Reshaping an antibody against leukocyte cell-derived chemotaxin-2

The surface this antibody covered on human leukocyte cell-derived chemotaxin-2 was mostly loops, with one short helical stretch, and it mixed charged and polar side chains with aromatic rings. The structures and binding effects described here all came from a computer model's assessment of the interface, and none was measured.

Target: GPWANICAGKSSNEIRTCDRHGCGQYSAQRSQRPHQGVDILCSAGSTVYAPFTGMIVGQEKPYQNKNAINNGVRISGRGFCVKMFYIKPIKYKGPIKKGEKLGTLLPLQKVYPGIQSHVHIENCDSSDPTAYL

Starting antibody Fv: VH: EVQLVQSGAEVKKPGSSVKVSCKASGGTSTPATVSWVRQAPGQGLEWMGVILTKSSYKNYAQKFQGRVTITADESTSTAYMELSSLRSEDTAVYYCARREIDLLSDPKDYYWGQGTLVTVSS VL: NFMLTQPHSVSESPGKTVTISCTRSSGSNEDLTVQWYQQRPGSAPTTVIYDNSNRPSGVPDRFSGSIDSSSNSASLTISGLKTEDEADYYCQSIDQSSDVDVFGGGTKLTVL

The predicted pose of the binder on its target:
Amino acid sequence: GPWANICAGKSSNEIRTCDRHGCGQYSAQRSQRPHQGVDILCSAGSTVYAPFTGMIVGQEKPYQNKNAINNGVRISGRGFCVKMFYIKPIKYKGPIKKGEKLGTLLPLQKVYPGIQSHVHIENCDSSDPTAYL
Amino acid sequence: EVQLVQSGAEVKKPGSSVKVSCKASGGTSTPATVSWVRQAPGQGLEWMGVILTKSSYKNYAQKFQGRVTITADESTSTAYMELSSLRSEDTAVYYCARREIDLLSDPKDYYWGQGTLVTVSS
Amino acid sequence: NFMLTQPHSVSESPGKTVTISCTRSSGSNEDLTVQWYQQRPGSAPTTVIYDNSNRPSGVPDRFSGSIDSSSNSASLTISGLKTEDEADYYCQSIDQSSDVDVFGGGTKLTVL
């Protein structure tokens, strides 16, 4: 697909399968509503890259309360708009190029022991992003 | 609050199978892990395996691989553990333990069933 | 998979503080995340600590959990000991490489 590889050290954007905390594909069952994006396998501390050229528009936090992984960003450009969770970004606003370092992955397994570590990426309209990977 | 009610005690002969049920009240629409843990008389806790309800995910301890089958019936909110080729060493209390999957809130619901005694004797 | 080692027994007087250790065997670089279970005689286990240091609702604040990464270990600390705390205590973690649960051997706490 048109998006760059999101995680350093990976040859492709591999979608998380299933583990004791759930499944990573778009629309996988969750407690309140189906999974709104896809989970891309990525180890804690790895460099995360921007999937496309655009602007980092602001911070996106997936949770209401503090925990070790409650961070992320919104990026828009080139006809795309995504939220990316579980990232400590290098900045919260400004330009970013496809494949450029966006940040580092936060330690999901400290919050969810046994989870397949990943970046969560979703389209801003909650549509299925799978074809772009 | 979820309550877990397990099926009653069983007496089994060697070589047979047992299927223990674990019914959850109150938490049926939410995906959950259900783990099975056994405790032989005078011994510690031994993990057997886990299922994530509403998914295909299962995993078993290597010791029980090939003898244990863990399943879930979503319509009745009941998980099952079946252990085959029973031996006297399988005499134990079998527990289910349930944790709901909610990535948006702090987990606090590690609930245990009351236990099911399975006695394997000739 | 790794092993979790606990002392076989500990004892202490009412009102005092006890610490129960749980040491993971060498060879893992994974973060250590530990649950603690209390089991009174004749009863099912109950959770007293999850994710290293959190208490479920209804567990008294005299129960606390901690991790020491340098010694690859976890501790359950019970202060202000009461006779009702007399029980077996088990630590449990997850071997994330194989996604299996590992239990410690259990510690019998006697309150004298």
């Amino acid at each position: 697909g048109p998006w760059a590889n999101i995680c350093a050290g990976k040859s492709s954007n591999e979608i998380r399968t299933c583990d004791r905390h759930g499944c990573g594909q778009y629309s996988a069952q969750r407690s309140q509503r189906p999974h709104q994006g896809v989970d891309i396998l990525c180890s804690a501390g790895s460099t995360v890259y921007a999937p496309f050229t655009g602007m980092i528009v602001g911070q996106e936090k997936p949770y209401q309360n503090k925990n070790a992984i409650n961070n992320g960003v919104r990026i828009s450009g080139r006809g795309f708009c995504v939220k990316m969770f579980y990232i400590k970004p290098i900045k919260y606003k400004g330009p970013i190029k496809k494949g450029e370092k966006l940040g580092t992955l936060l330690p999901l397994q400290k919050v969810y022991p046994g989870i397949q570590s990943h970046v969560h990426i979703e389209n801003c309209d909650s549509s299925d992003p799978t074809a772009y990977l | 609050e979820v309550q877990l009610v397990q099926s009653g005690a069983e007496v089994k002969k060697p070589g047979s199978s047992v299927k223990v049920s674990c019914k959850a009240s109150g938490g049926t629409s939410t995906p959950a892990t259900v783990s099975w843990v056994r405790q032989a008389p005078g011994q510690g806790l031994e993990w057997m395996g886990v299922i994530l309800t509403k998914s295909s995910y299962k995993n078993y301890a290597q010791k029980f691989q090939g003898r244990v089958t863990i399943t879930a019936d979503e319509s009745t909110s009941t998980a099952y553990m079946e252990l085959s080729s029973l031996r006297s060493e399988d005499t134990a209390v079998y527990y289910c333990a349930r944790r709901e999957i909610d990535l948006l809130s702090d987990p606090k619901d590690y609930y245990w069933g009351q236990g099911t005694l399975v006695t394997v004797s000739s | 998979n790794f092993m979790l080692t606990q002392p076989h027994s500990v004892s202490e007087s009412p009102g005092k503080t006890v610490t129960i250790s749980c040491t993971r065997s060498s060879g893992s670089n994974e973060d250590l995340t530990v649950q603690w279970y209390q089991q009174r005689p004749g009863s099912a286990p109950t959770t007293v600590i999850y994710d290293n240091s959190n208490r479920p609702s209804g567990v008294p604040d005299r129960f606390s959990g901690s991790i020491d990464s340098s010694s690859n270990s976890a501790s359950l600390t019970i202060s202000g000991l009461k006779t009702e705390d007399e029980a077996d205590y088990y630590c449990q973690s997850i071997d994330q490489s194989s996604d299996v649960d590992v239990f410690g051997g259990g510690t019998k706490l006697t309150v004298l």

Numbering runs sequentially along each chain. Antibody residues are marked heavy or light, and all others belong to the target. Each variant was built on and compared with the working design, the best one up to that point.

At the outset, Arg20 formed salt bridges with light Asp99 and light Asp101, while the heavy chain's loops lay over Cys18 to Gly22, Gln29 to Ser31, Tyr63 and Tyr112.

The first variant, heavy Leu103Phe + light Gln96Glu, was a far poorer predicted binder. Heavy Leu103 had met Tyr112 through packing and a backbone hydrogen bond, and light Gln96 had hydrogen-bonded to Gln109. The variant could not be placed reliably, leaving it unclear whether the bulkier ring or the new charge was responsible.

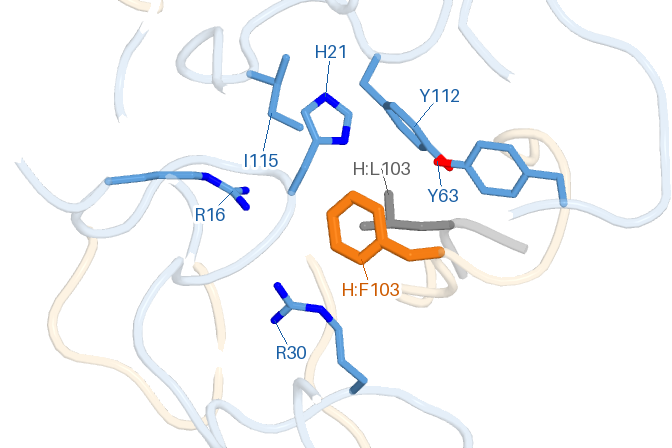
Heavy Leu103Phe near Tyr63, Tyr112 and Ile115, with the old side chain gray, the new one orange and target residues blue. Here and below, any dashes link polar atoms that lie close in one sampled model; some don't hold up in repeat predictions, and the text doesn't count them.

With heavy Thr33Ser + heavy Leu52His, predicted binding was essentially unchanged. The histidine reached Arg20, His21 and Gly22, where leucine had met only Gly22, but the smaller serine kept little of threonine's contact with Arg20.

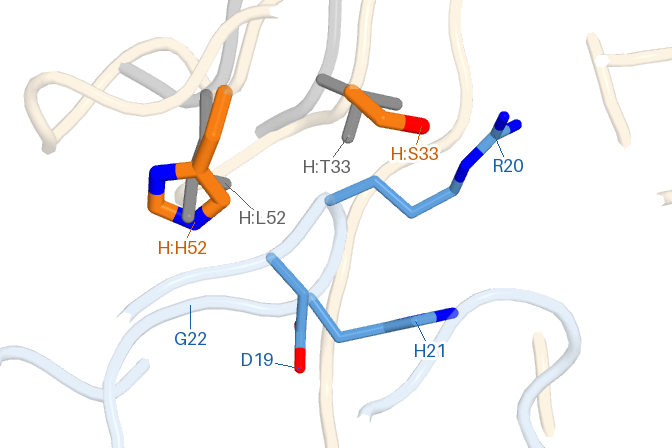
Heavy Leu52His and heavy Thr33Ser beside Arg20, His21 and Gly22.

Heavy Leu52Gln + light Gln96Asp ranked about level with the working design. Glutamine added contact with Arg20, while aspartate traded the hydrogen bond to Gln109 for one to the Gly114 backbone. Neither replacement was kept.

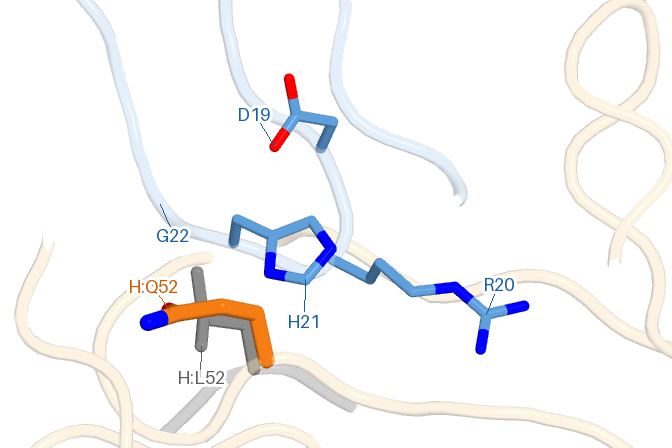
Heavy Leu52Gln beside Asp19 through Gly22.

Heavy Lys54Ser + light Gln96Thr left predicted binding about the same. The shorter side chains largely withdrew from Gln29 and Gln109, respectively. New hydrogen bonds, from heavy Thr33 to the Arg20 backbone and heavy Arg99 to His21, may have compensated.

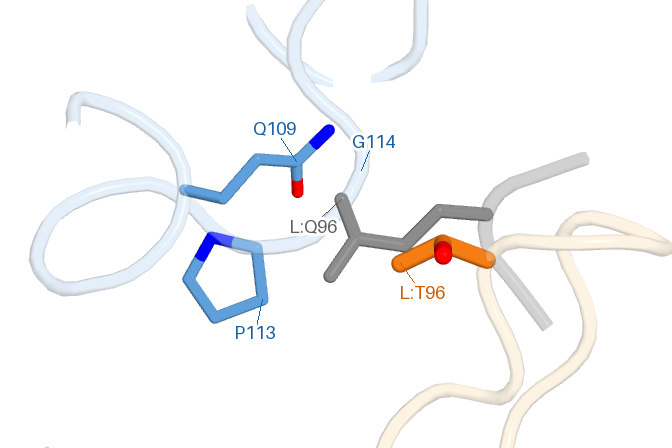
Light Gln96Thr near Gln109, Pro113 and Gly114.

Light Ile94Ser scored far below the working design. Isoleucine had rested against both Arg20 and Pro113, and with serine no dependable complex emerged. A small hydroxyl side chain probably could not replace that nonpolar support for the arginine's stem and the proline ring.

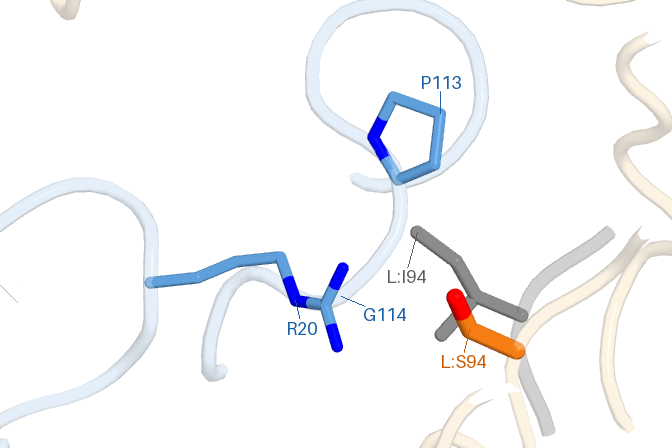
Light Ile94Ser with Arg20, Pro113 and Gly114.

Heavy Leu52His + light Gln96Asn was a better predicted binder and became the working design. Histidine again extended the contact from Gly22 to Arg20 and His21. Asparagine stayed against Gln109 but hydrogen-bonded to the Gly114 backbone instead, and heavy Thr33 gained a bond to the Arg20 backbone. A compact polar ring and a short neutral amide plausibly suited these loops, but similar contacts had appeared earlier without benefit, so neither replacement could take sole credit.

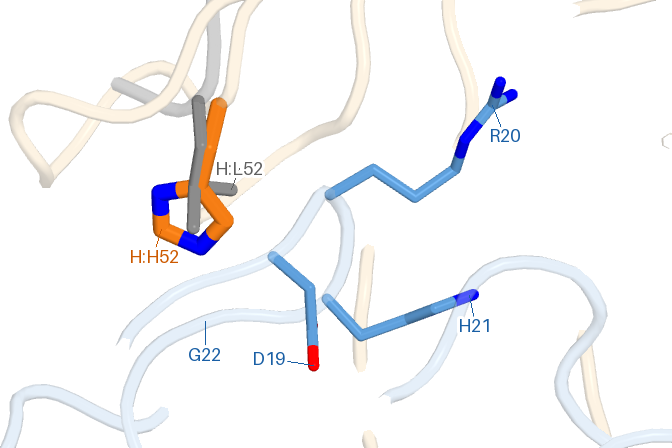
Heavy Leu52His alongside Arg20, His21 and Gly22.

Predicted binding was weaker with heavy Asp102Phe. Aspartate had hydrogen-bonded to Ser31, whereas phenylalanine could only lean against it, and neighboring heavy Leu103 lost its backbone bond to Tyr63. These losses may have contributed, although contacts shifted elsewhere too.

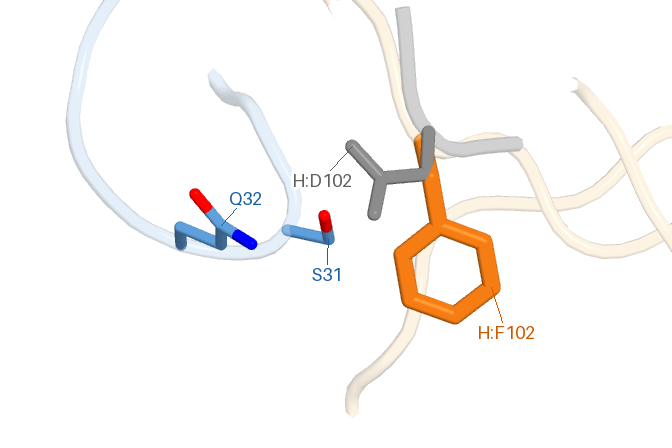
Heavy Asp102Phe next to Ser31 and Gln32.

Heavy Tyr57Ile + heavy Pro107Ile ranked far lower. The tyrosine had spanned Cys18, Asp19 and Arg20, and the proline had sat against Val111. The new complex was too uncertain to interpret, but losing either a broad ring or a loop-stiffening proline could have been costly.

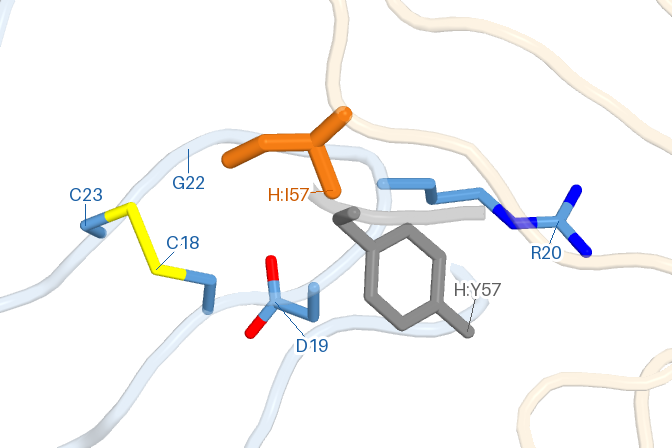
Heavy Tyr57Ile by Cys18, Asp19 and Arg20.

Heavy Thr33Ser + heavy Lys54Ser slightly improved predicted binding, and both were carried forward. Heavy Ser33 gave up threonine's bond to the Arg20 backbone, and heavy Ser54 only grazed Gln29. Meanwhile, heavy Glu74 in the framework gained a hydrogen bond to Gln29, and heavy Pro107 reached Tyr112. The smaller residues perhaps let other parts of the interface settle.

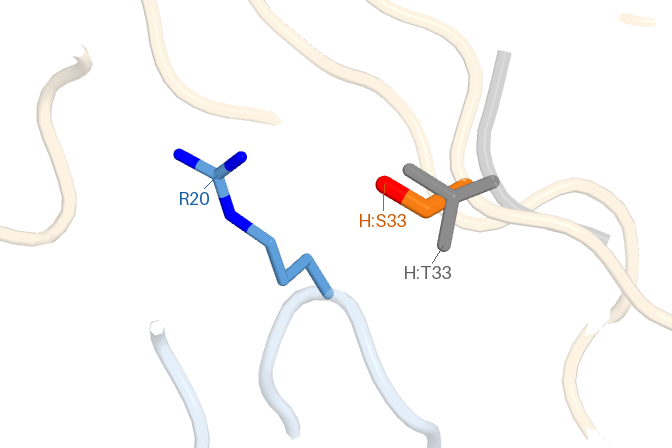
Heavy Thr33Ser beside Arg20.

Heavy Ser105Thr + light Asp31Glu made no real difference to predicted binding. The threonine preserved serine's bond to Tyr112, as expected for one made through the antibody's backbone. The longer glutamate made fuller contact with the target's Pro107, without evident benefit.

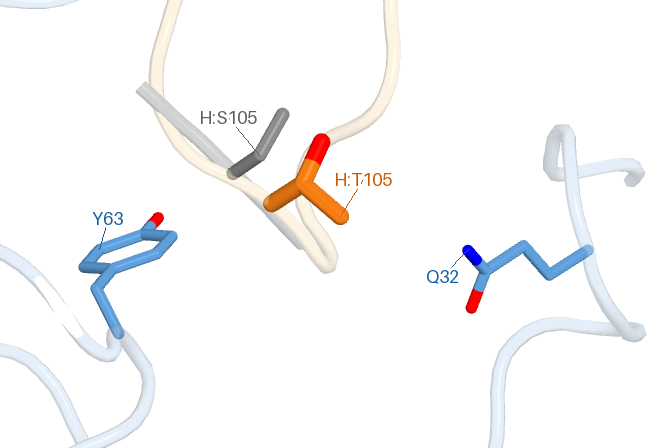
Heavy Ser105Thr near Gln32 and Tyr63.

Heavy Asp102Tyr + light Asp51Arg scored on a par with the working design. Tyrosine replaced the hydrogen bond to Ser31 with packing, while the arginine, like its predecessor, stayed at the fringe near Val111. The backbone of heavy Leu103 picked up a bond to Ser31, possibly explaining why this variant avoided the drop seen with phenylalanine.

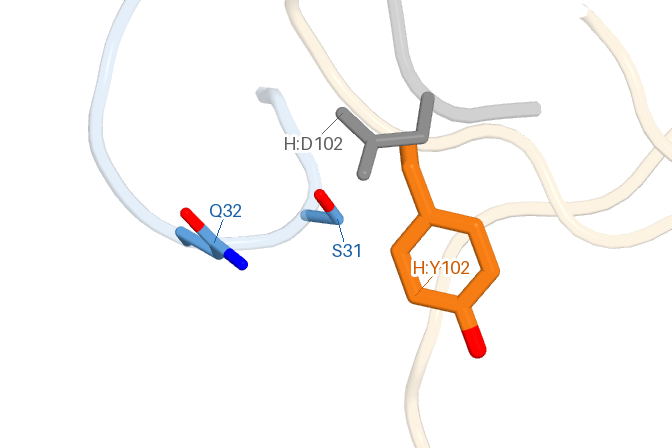
Heavy Asp102Tyr with Ser31 and Gln32.

After heavy Ser54Ala, predicted binding was effectively unchanged. Alanine sat more closely against Gln29 than serine had, and the serine's hydroxyl appeared dispensable.

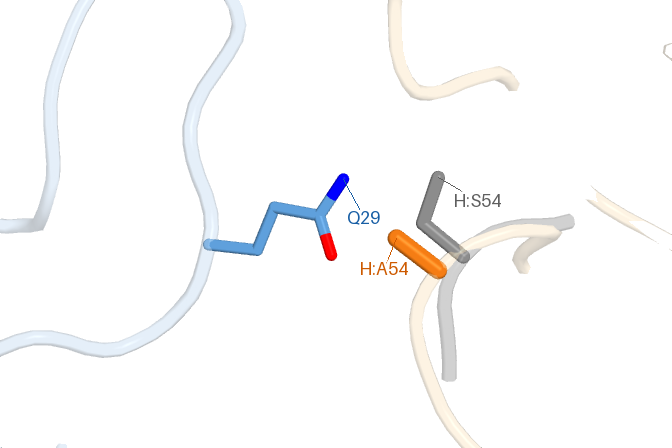
Heavy Ser54Ala next to Gln29.

Heavy Ser33Thr + heavy His52Tyr was a poorer predicted binder. Threonine recovered its bond to the Arg20 backbone, and tyrosine touched the same residues as histidine. However, heavy Val50 lost contact with Arg20 and heavy Ile101 with His21. The larger ring may have displaced its neighbors, though it was never tried alone.

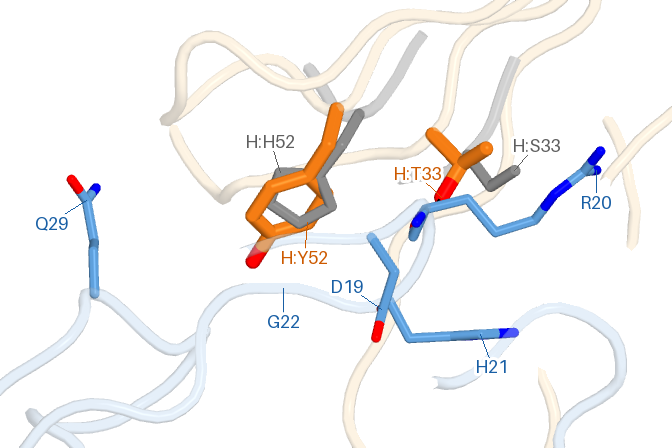
Heavy His52Tyr and heavy Ser33Thr near Arg20, His21 and Gly22.

Heavy Asp106Leu + light Asp99Gln ranked about the same. Leucine settled against Asn67, which aspartate had only brushed. Glutamine lost the salt bridge to Arg20 but kept the backbone bond to it and added one to the Gly114 backbone, perhaps an even trade.

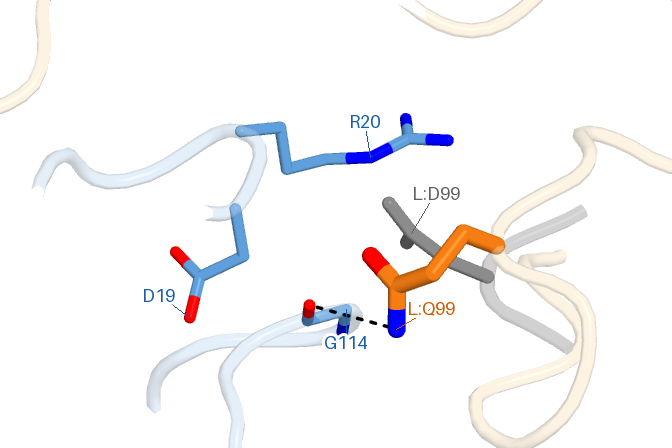
Light Asp99Gln with Asp19, Arg20 and Gly114.

With heavy His52Gln, predicted binding held steady. Glutamine retained contact with Arg20 and Gly22 while letting go of His21, suggesting that a ring was not required here. Histidine stayed in the working design.

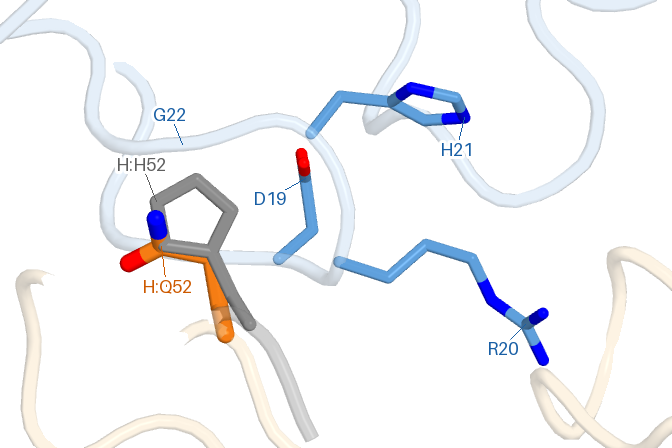
Heavy His52Gln by Asp19 through Gly22.

Light Leu32Thr gave stronger predicted binding and joined the working design. Leucine had made no consistent target contact, and threonine merely skimmed Gln109, Lys110 and Pro113, while light Thr33 lost a bond to the Lys110 backbone. These contacts did not explain the gain. A smaller, more polar residue may have changed how its loop sat beside the target's helix.

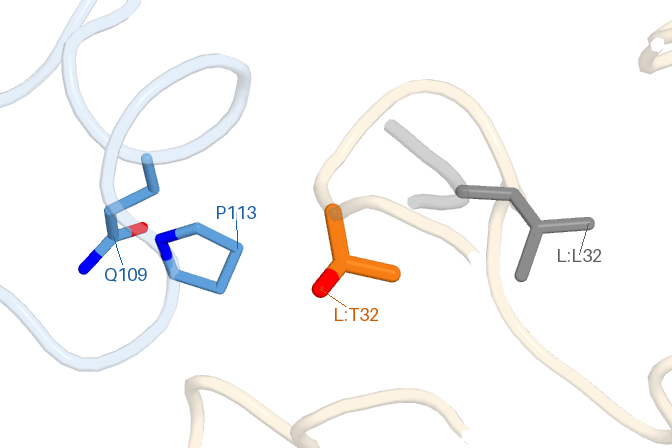
Light Leu32Thr near Gln109 and Pro113, with the old antibody overlaid on the new pose.

Heavy Asp106His + light Asp31Asn sharply reduced predicted binding. In the working design, heavy Asp106 now hydrogen-bonded to Asn65 and Asn67; histidine bonded to Gln64 and Gln32 instead. The new asparagine, at a previously peripheral position, reached Lys110, Val111 and the Ala68 backbone. The whole antibody shifted, with heavy Pro31 leaving Arg30 and Ser31, so the new bonds apparently came at the expense of the established fit.

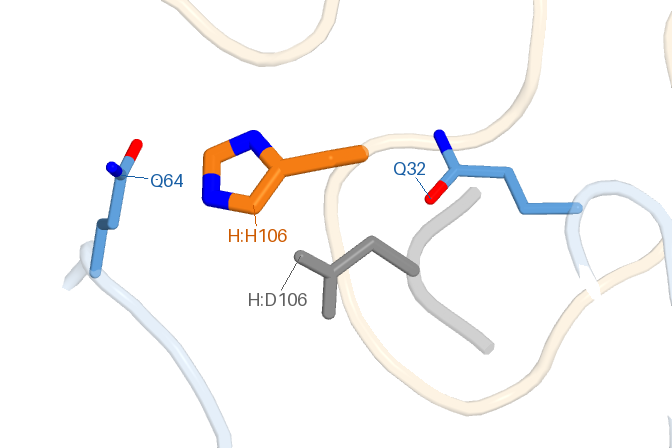
Heavy Asp106His near Gln32 and Gln64, with the old antibody overlaid on the new pose.

Heavy Leu104Asp + heavy Pro107Lys scored far below the working design. Aspartate formed a salt bridge with Arg30, where leucine had only brushed Arg33, Pro62 and Tyr63. Lysine, however, lost proline's packing against Val111 and Tyr112. Arg20 also lost contact with heavy Val50 and heavy His52 and ended up near the like charge of heavy Arg99. Together these changes probably outweighed the salt bridge.

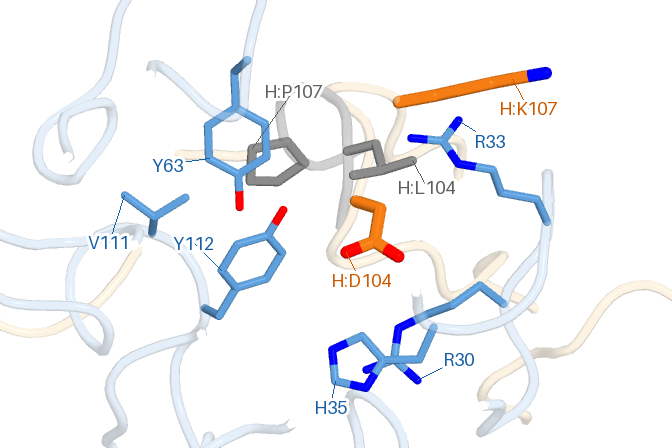
Heavy Leu104Asp and heavy Pro107Lys among Arg30, Tyr63, Val111 and Tyr112.

The best design overall carried heavy Thr33Ser + heavy Leu52His + heavy Lys54Ser + light Leu32Thr + light Gln96Asn. It was a far better predicted binder than the starting antibody, with a confidently modelled interface.

Final design: VH: EVQLVQSGAEVKKPGSSVKVSCKASGGTSTPASVSWVRQAPGQGLEWMGVIHTSSSYKNYAQKFQGRVTITADESTSTAYMELSSLRSEDTAVYYCARREIDLLSDPKDYYWGQGTLVTVSS VL: NFMLTQPHSVSESPGKTVTISCTRSSGSNEDTTVQWYQQRPGSAPTTVIYDNSNRPSGVPDRFSGSIDSSSNSASLTISGLKTEDEADYYCQSIDNSSDVDVFGGGTKLTVL

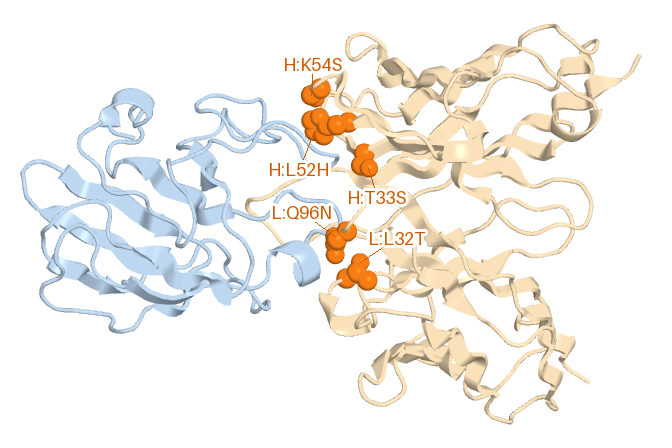
The final complex, with the target pale blue, the antibody pale orange and side chains that differ from the start as orange spheres.

The predictions favored a binder that surrounded Arg20, with nonpolar support from light Ile94 and heavy Val50, an aromatic ring at heavy 57, and acidic partners at light 99 and light 101. Light Ile94 had the clearest individual evidence, while light Asp99 could give way to glutamine in one paired variant. Nearby, the favored pattern was a medium-sized polar residue at heavy 52, histidine or glutamine, with small residues at heavy 33 and heavy 54.

Along Gln109 to Ile115, the predictions favored keeping heavy Leu103 and heavy Pro107 against Tyr112, with a short amide at light 96 and threonine over leucine at light 32. Heavy Asp102 and heavy Asp106 supplied hydrogen bonds to the polar loops around Ser31 and Asn65. The replacements to avoid were serine at light 94, phenylalanine at heavy 102 and, on paired evidence only, tyrosine at heavy 52, histidine at heavy 106, or the loss of heavy Tyr57, heavy Leu103 or heavy Pro107. An extra salt bridge or hydrogen bond did not rescue predicted binding when the surrounding fit came apart.